# Designing a nanobody against an Enterobacterales DUF551 domain-containing protein

The target is a DUF551 domain-containing protein from Enterobacterales, and the binder is a nanobody.

Target sequence: MSEWIKCSERMPELKQEVLCVNEWGDYEAALYDVGYIPGPPFFATSAGEFHPTHWMPLPEPPEENQG

Starting nanobody sequence, the first reference: EVQLLESGGGLVQAGDSLRLSCAASGRTFSKRDMGWFRQAPGKEREFVAAIRHILGVTYYADSVKGRFTISRDNAKNTVYLQMNSLKPEDTAIYYCAAEDLDIDYDDDYQALFAYWGQGTQVTVSS

The structures and binding effects described here are all computed, and however plausible they look, none has been measured.

## 1. Tryptophan in place of Tyr109

Tryptophan in place of Tyr109 makes the design less likely to bind, by the model, so the starting nanobody remains the reference. Position 109, counting straight along the chain, lies in CDR3, the long third loop. In the reference, Tyr109 makes only a slight contact with the target's Gly35. With tryptophan, the model does not settle on a placement that can be trusted, so there are no new contacts to compare. Such a marginal contact does not explain the loss by itself. The larger, bulkier ring may simply be harder to accommodate here.

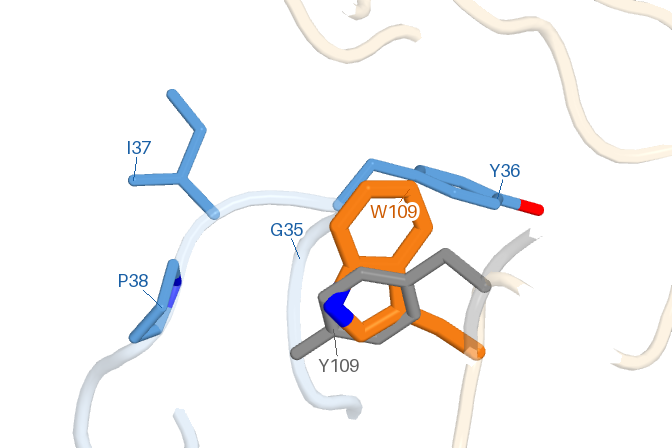
Close-up of tryptophan in place of the binder's Tyr109, with the old side chain in gray, the new one in orange and the target's Gly35, Tyr36, Ile37 and Pro38 in blue. Only one of the repeated predictions is pictured each time, with dashes for its possible hydrogen bonds; a bond that most other predictions lack is treated as absent in the text.

## 2. Isoleucine in place of Val57 and tyrosine in place of Asp106

This design carries two mutations, isoleucine in place of Val57 in CDR2 and tyrosine in place of Asp106 in CDR3. Together they outperform the reference in silico, and both are carried forward. Val57 sits against the target's Leu31, Ala44 and Thr45, and Ile57 keeps all three neighbors. Position 106 has no lasting contact with the target before or after the change. Isoleucine is slightly larger and greasier than valine, which may suit the nonpolar surface of Leu31 and Ala44. However, the mutations are tried only as a pair, so the gain cannot be assigned to either one.

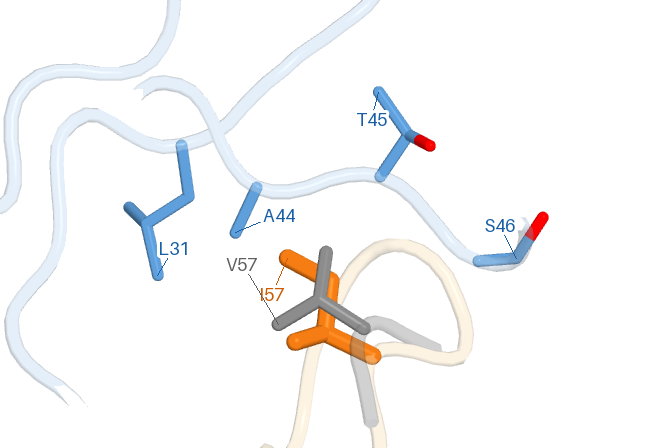
Close-up of isoleucine in place of the binder's Val57, with the target's Leu31, Ala44, Thr45 and Ser46 drawn.

## 3. Leucine in place of Arg52

With leucine in place of Arg52, predicted affinity decreases sharply, and the reference stays as it was. Arg52, in CDR2, is busy in the reference. It forms a salt bridge with the target's Asp33, hydrogen-bonds to Tyr36 and to the backbone of Val34, and lies along Leu31 and Tyr36. It does all this despite sitting near Lys15, which is also positively charged. The leucine version has no reliable modeled pose. Leucine carries no charge and cannot hydrogen-bond through its side chain, so losing the partner for Asp33 is a likely reason for the drop.

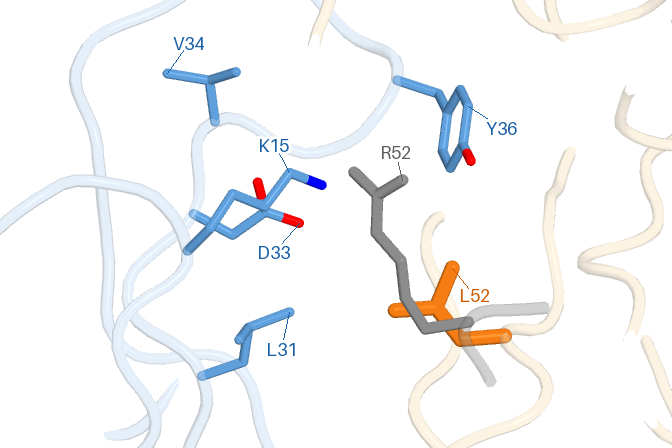
Close-up of leucine in place of the binder's Arg52, with the target's Lys15, Leu31, Asp33, Val34 and Tyr36 drawn.

## 4. Methionine in place of Asp33

The predicted effect of methionine in place of the binder's Asp33 is strongly negative, and the mutation is not kept. This residue, in CDR1, should not be confused with the target's own Asp33. In the reference it has only light contact with the target's Lys15 and Tyr36, and with methionine the model gives no dependable pose. The size of the loss is more than those light contacts would suggest. One plausible factor is charge: aspartate is negative and suits a neighboring lysine, while methionine is neutral.

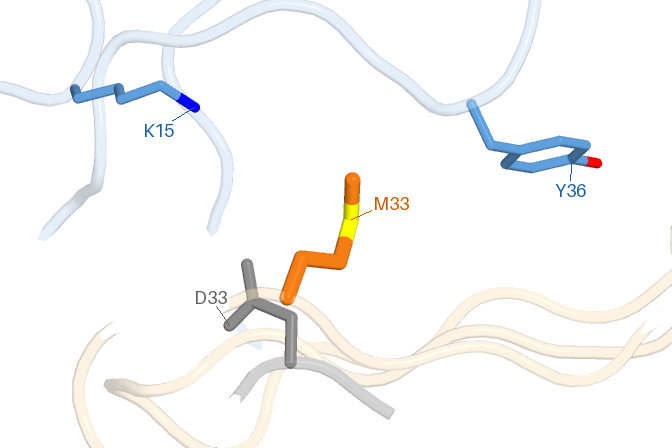
Close-up of methionine in place of the binder's Asp33, with the target's Lys15 and Tyr36 drawn.

## 5. Valine in place of Leu55 and valine in place of Tyr109

Here valine replaces both Leu55 in CDR2 and Tyr109 in CDR3. The design falls far behind the reference in silico, so neither mutation is adopted. Leu55 nestles against the target's Ala29, Ala30 and Leu31. Tyr109, in the current reference, rests on Tyr36 and Ile37 and hydrogen-bonds to the backbone of Ile37. Neither valine can be placed with confidence. Both mutations shorten a side chain that touches the target, and this design alone cannot say which one does the damage.

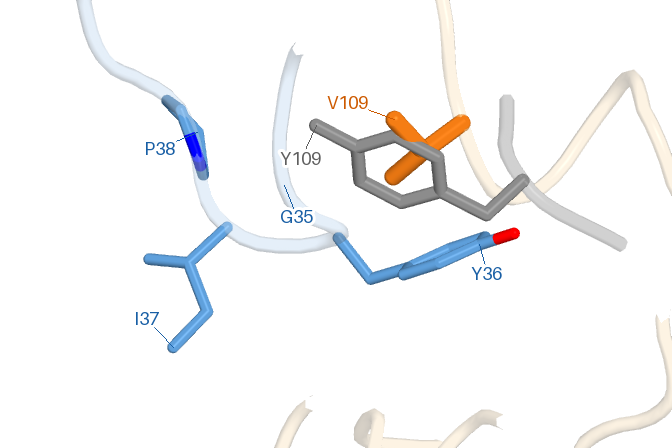
Close-up of valine in place of the binder's Tyr109, with the target's Gly35, Tyr36, Ile37 and Pro38 drawn.

## 6. Valine in place of Leu55

Valine in place of Leu55, now on its own, is also much less likely to bind, by the model, and the reference is unchanged. Leu55 again starts from its contacts with the target's Ala29, Ala30 and Leu31, and the valine version again lacks a trustworthy pose. This mutation is therefore enough for a large predicted loss without any change at Tyr109, whose share in the previous design remains unknown. Valine is just as nonpolar as leucine but shorter, so reach into this alanine-lined patch probably matters as well as greasiness.

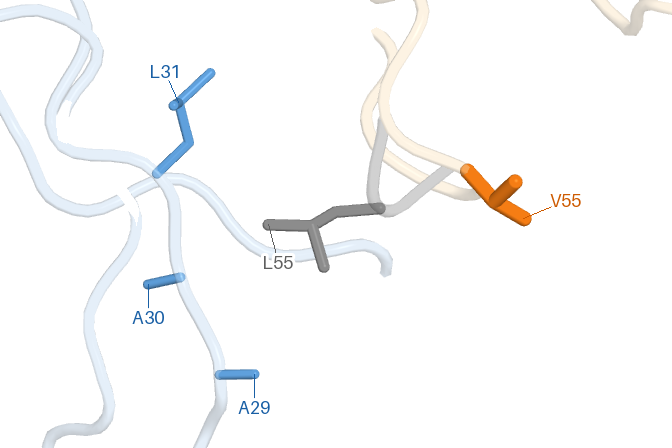
Close-up of valine in place of the binder's Leu55, with the target's Ala29, Ala30 and Leu31 drawn.

## 7. Glutamine in place of Ile54

Glutamine in place of Ile54 raises predicted affinity, and the design becomes the new reference. Ile54, in CDR2, lies against the target's Glu17 and Leu31. Gln54 keeps both contacts and adds hydrogen bonds to Glu17 and to the backbone of Lys15. Nearby, the binder's Asp33 now forms a salt bridge with the target's Lys15, while Leu55 gains contact with Glu17 and gives up Ala29. A polar side chain probably suits this charged edge of the target better than a purely greasy one, which leaves Glu17 without a hydrogen-bonding partner at this position.

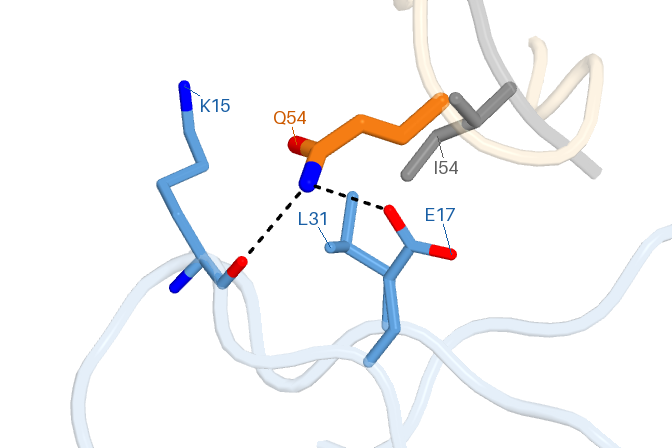
Close-up of glutamine in place of the binder's Ile54, with the target's Lys15, Glu17 and Leu31 drawn.

## 8. Arginine in place of Tyr59

Arginine in place of Tyr59 underperforms the reference by a wide margin in silico and is dropped. Tyr59, in CDR2, hydrogen-bonds to the target's Asp33 and lies against Gly35, Tyr36 and Phe42. Arg59 keeps no more than a faint contact with Tyr36. The disturbance spreads, too: Arg52 and Glu99 both lose their hydrogen bonds to Tyr36, although the binder's Asp33 gains one. Arginine might have been expected to pair with the target's Asp33, but no such contact appears. The loss of an aromatic ring beside Tyr36 and Phe42 is the likelier explanation.

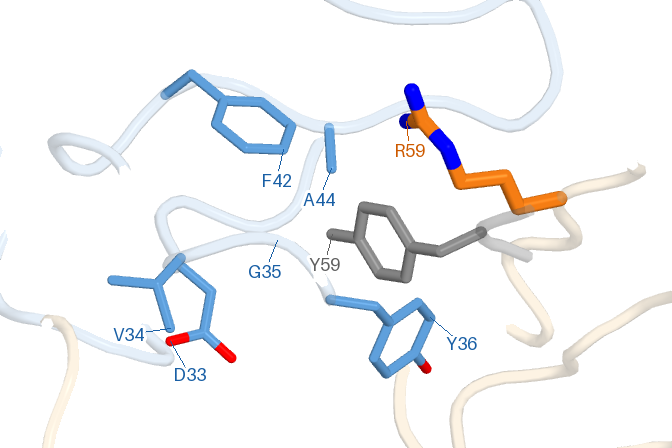
Close-up of arginine in place of the binder's Tyr59, with the target's Asp33, Val34, Gly35, Tyr36, Phe42 and Ala44 drawn.

## 9. Proline in place of Thr58

Proline in place of Thr58 is more likely to bind than the reference, by the model, and takes over as the reference. Thr58, in CDR2, has no lasting contact with the target. Pro58 rests against the target's Ser46, at the edge of the surface already covered by Ile57. No other contact is seen to change. The gain may come from this small extra patch of contact, which proline's compact, nonpolar ring provides.

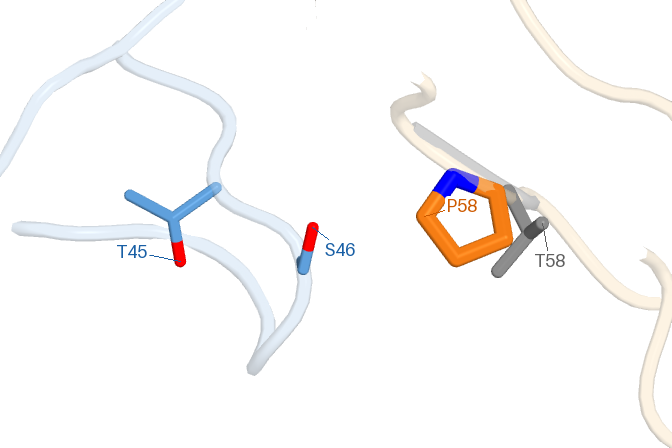
Close-up of proline in place of the binder's Thr58, with the target's Thr45 and Ser46 drawn.

## 10. Tyrosine in place of Ile103

Tyrosine in place of Ile103 leaves predicted affinity essentially where it was, and the reference is retained. Position 103, in CDR3, has no steady contact with the target with either residue. The one recorded difference lies elsewhere: Glu99 no longer hydrogen-bonds to the target's Tyr36. Since the prediction hardly moves, that bond may contribute little by itself. A side chain that does not meet the target can plausibly change in size and polarity at little cost.

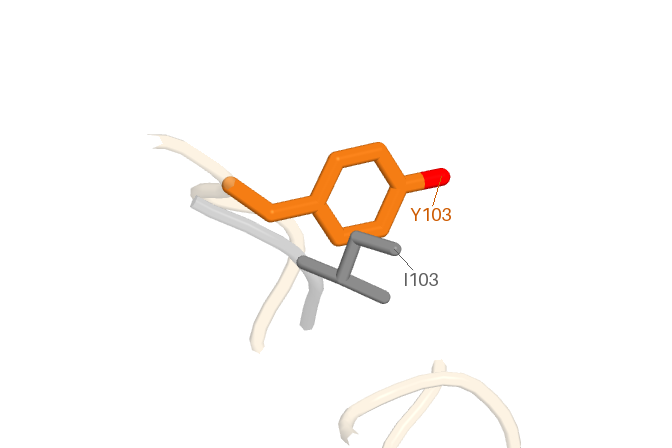
Close-up of tyrosine in place of the binder's Ile103, with no target residue close enough to be drawn.

## 11. Proline in place of Leu101 and glycine in place of Ala111

This design combines proline in place of Leu101 with glycine in place of Ala111, both in CDR3. The predicted effect is neutral, and the reference does not change. Neither position has a lasting contact with the target, before or after, and no contact shifts elsewhere. That fits the flat result, although two small opposing effects could also cancel out in a paired design.

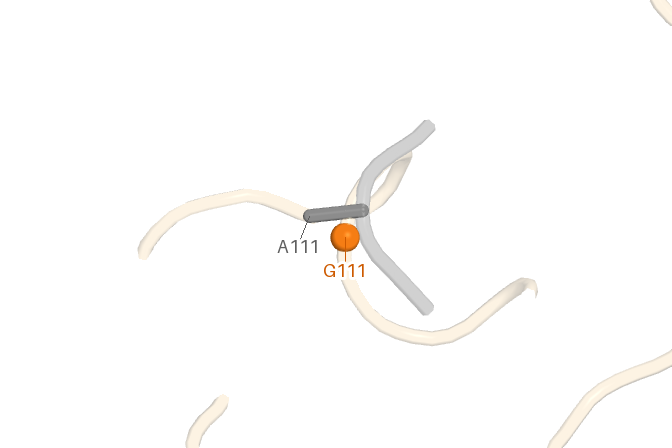
Close-up of glycine in place of the binder's Ala111, with no target residue close enough to be drawn.

## 12. Asparagine in place of Arg52

Asparagine in place of Arg52 brings a large drop in predicted affinity, so arginine stays in the reference. Arg52 bridges to the target's Asp33, hydrogen-bonds to Tyr36 and covers Leu31 and Tyr36. Asn52 keeps only the contact with Leu31. There is some compensation around it, since the binder's Asp33 gains a hydrogen bond to Tyr36 and Tyr59 gains contacts with the target's Asp33 and Ala44, but Glu99 loses its bond to Tyr36. Asparagine is polar, but it is shorter than arginine and uncharged. Polarity alone therefore seems a poor substitute for a long, positive side chain facing Asp33.

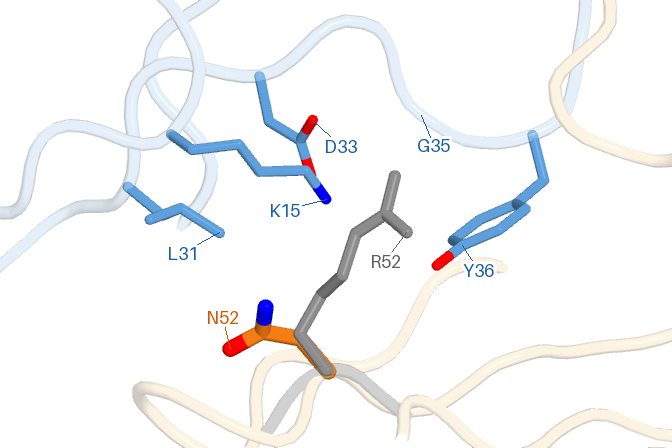
Close-up of asparagine in place of the binder's Arg52, with the target's Lys15, Leu31, Asp33, Gly35 and Tyr36 drawn.

## 13. Glycine in place of Ile57

With glycine in place of Ile57, the design is far less likely to bind, by the model, and the reference holds. Ile57 covers the target's Leu31, Ala44 and Thr45. The glycine version has no pose firm enough to interpret. Glycine has no side chain to offer, so the probable cost is the nonpolar contact that isoleucine supplies in the middle of this patch.

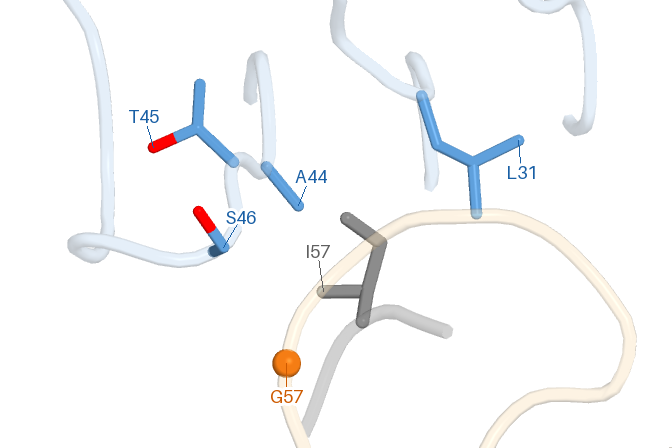
Close-up of glycine in place of the binder's Ile57, with the target's Leu31, Ala44, Thr45 and Ser46 drawn.

## 14. Leucine in place of Ile57 and tryptophan in place of Phe113

Leucine in place of Ile57 is paired here with tryptophan in place of Phe113, in CDR3. The pair has a strongly negative predicted effect, and neither mutation is carried forward. Leu57 holds on to the target's Ala44 and Thr45 and reaches Ser46, but it loses Leu31. Trp113 lies against Tyr36, just as Phe113 does. Around them, Leu55 also loses Leu31, Pro58 loses Ser46 and Arg52 loses its hydrogen bond to Tyr36, while Tyr59 and Tyr109 pick up contacts with Ile37 and Val34. Leucine's different shape may displace its neighbors in CDR2, but tryptophan's part cannot be separated from it.

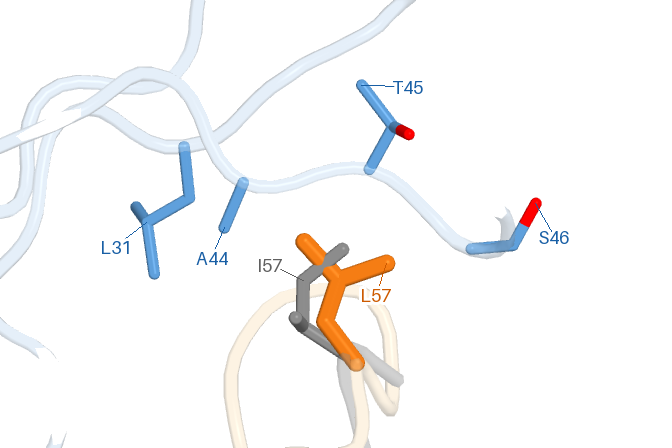
Close-up of leucine in place of the binder's Ile57, with the target's Leu31, Ala44, Thr45 and Ser46 drawn.

## 15. Proline in place of Leu101

Proline in place of Leu101, this time alone, performs on a par with the reference in silico, which stays in place. As before, position 101 has no steady contact with the target with either residue. The result agrees with the earlier paired design and suggests that this part of CDR3 tolerates the change because it does not face the target.

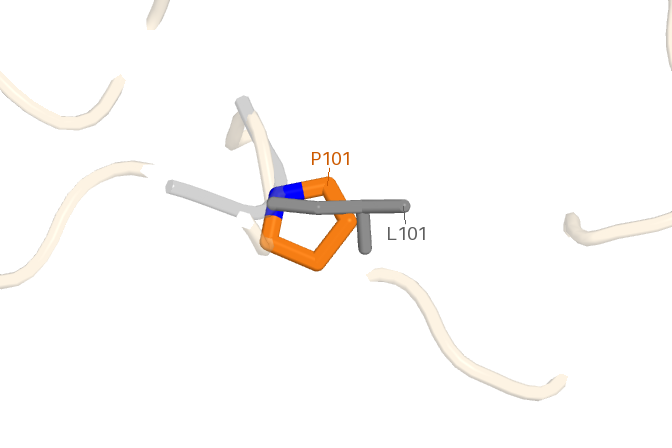
Close-up of proline in place of the binder's Leu101, with no target residue close enough to be drawn.

## 16. Leucine in place of Arg52, on the current reference

Leucine in place of Arg52 is tested again, now alongside Gln54 and Pro58. It underperforms the reference in silico, clearly though less severely than before, and is not kept. This time the pose can be read: Leu52 touches the target's Tyr36 but has lost Leu31, the salt bridge with Asp33 and the hydrogen bond to Tyr36. The binder's Asp33 also loses its salt bridge with Lys15, and Glu99 its bond to Tyr36. As with asparagine, the missing positive charge is the simplest explanation.

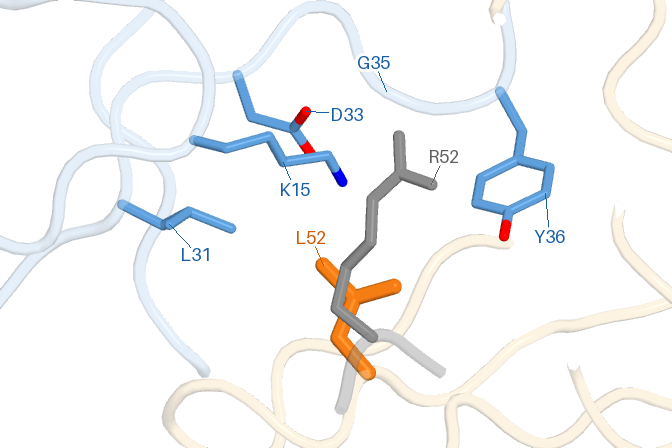
Close-up of leucine in place of the binder's Arg52, with the target's Lys15, Leu31, Asp33, Gly35 and Tyr36 drawn.

## 17. Proline in place of Leu55

Predicted affinity falls steeply with proline in place of Leu55, and leucine remains in the reference. Leu55 touches the target's Glu17, Ala29, Ala30 and Leu31, whereas Pro55 reaches only Glu17 and Leu31. Next to it, Gln54 loses both of its hydrogen bonds, to Glu17 and to the backbone of Lys15, and Arg52 loses contact with Leu31. New contacts from Tyr59 and Tyr105 do not make up for this in the prediction. Like valine, proline is nonpolar but less extended than leucine, which again points to a need for reach toward the two alanines.

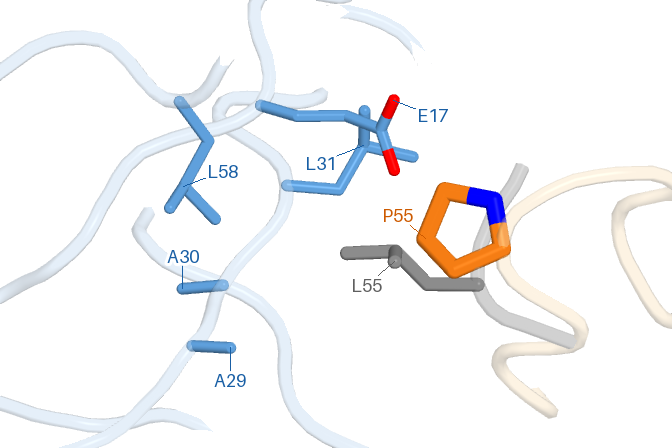
Close-up of proline in place of the binder's Leu55, with the target's Glu17, Ala29, Ala30, Leu31 and Leu58 drawn.

## 18. Threonine in place of Gly56 and proline in place of Tyr109

This design has threonine in place of Gly56 in CDR2 and proline in place of Tyr109 in CDR3. It is less likely to bind than the reference, by the model, and both mutations are set aside. Thr56 grazes the target's Ser46 much as Gly56 does. Pro109 keeps Tyr36 and adds Val34, and Gln110 gains a hydrogen bond to the backbone of Tyr36. Against that, Arg52 loses its hydrogen bond to Tyr36, Tyr59 its bond to the target's Asp33, and Leu55 its contact with Leu31. These losses could account for the decline, but which mutation causes them is unclear.

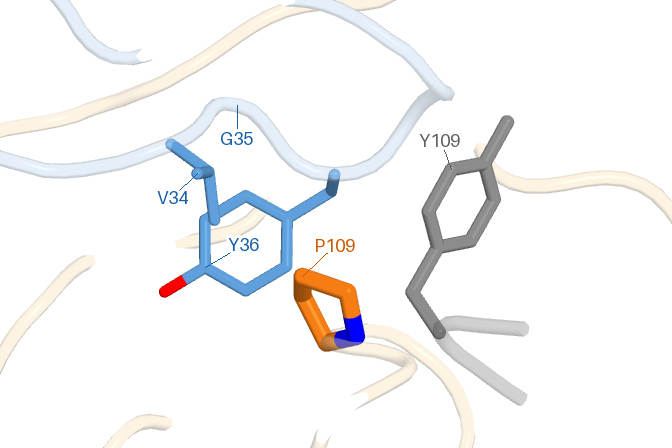
Close-up of proline in place of the binder's Tyr109, with the old binder laid onto the new pose and the target's Val34, Gly35 and Tyr36 drawn.

## 19. Histidine in place of Pro58

Histidine in place of Pro58 has a negative predicted effect, and proline keeps its place. Pro58 rests against the target's Ser46, while His58 has only a marginal contact there. Histidine is larger and more polar, and neither property seems to help at this spot. The weaker contact with Ser46 fits the decline, just as gaining that contact accompanies the earlier improvement from threonine to proline.

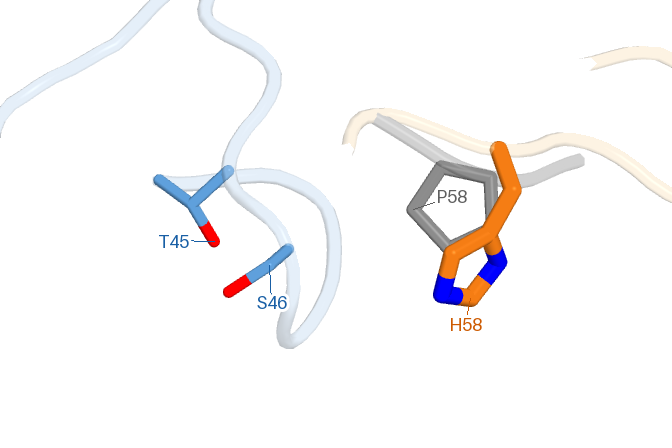
Close-up of histidine in place of the binder's Pro58, with the target's Thr45 and Ser46 drawn.

## The final design

The best design overall is the reference that comes out of design 9. It differs from the starting nanobody by four mutations: glutamine in place of Ile54, isoleucine in place of Val57, proline in place of Thr58 and tyrosine in place of Asp106. By the model it is far more likely to bind than the start, and confidence in its predicted interface is moderate.

Final nanobody sequence: EVQLLESGGGLVQAGDSLRLSCAASGRTFSKRDMGWFRQAPGKEREFVAAIRHQLGIPYYADSVKGRFTISRDNAKNTVYLQMNSLKPEDTAIYYCAAEDLDIDYYDDYQALFAYWGQGTQVTVSS

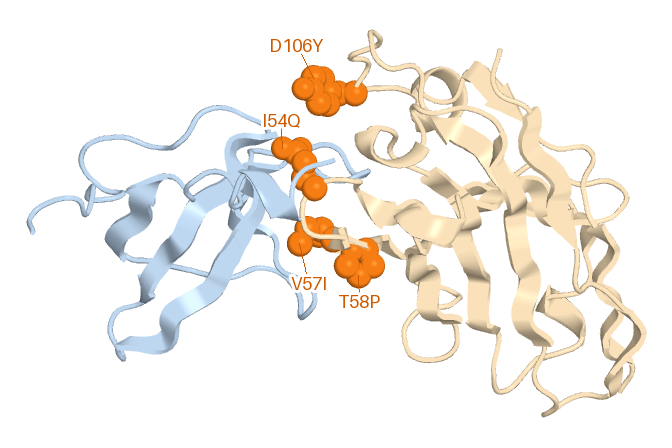
The whole final complex, with the target in pale blue, the binder in pale orange and the side chains that differ from the start shown as orange spheres.

## What this target wants from a binder

The predictions favor a binder that works mainly through CDR2, matching a surface that is part charged and part greasy. At position 52 they favor arginine, which can pair with the target's Asp33 and lie along Tyr36; leucine and asparagine both lose out. At position 59 they favor tyrosine, set among Asp33, Gly35, Tyr36 and Phe42, over arginine.

The greasy patch calls for closely fitted nonpolar side chains. Leucine is favored at position 55, where valine and proline both fall well short. Isoleucine is favored at position 57, where glycine does badly. Leucine at 57 looks poor too, but only in a paired design, and the step from valine to isoleucine is likewise never isolated.

Around the edge, glutamine at position 54 suits Glu17 and the backbone of Lys15 better than isoleucine does. At position 58, compact proline against Ser46 is preferred to threonine or histidine. In CDR1, a negative aspartate at position 33 is favored near Lys15, and methionine there is costly.

CDR3 gives more mixed lessons. Tyrosine at position 109 is preferred to tryptophan, while valine and proline there are tested only beside other mutations. Tyr106 lies against the target's Val34 in the final model, but its own contribution is unknown. Positions 101 and 103 have no steady contact with the target and tolerate the changes tried, so they offer little leverage.

For this target, then, the predictions advise against removing the positive charge at 52, the negative charge at 33 or the aromatic ring at 59, and against trimming the nonpolar side chains at 55 and 57.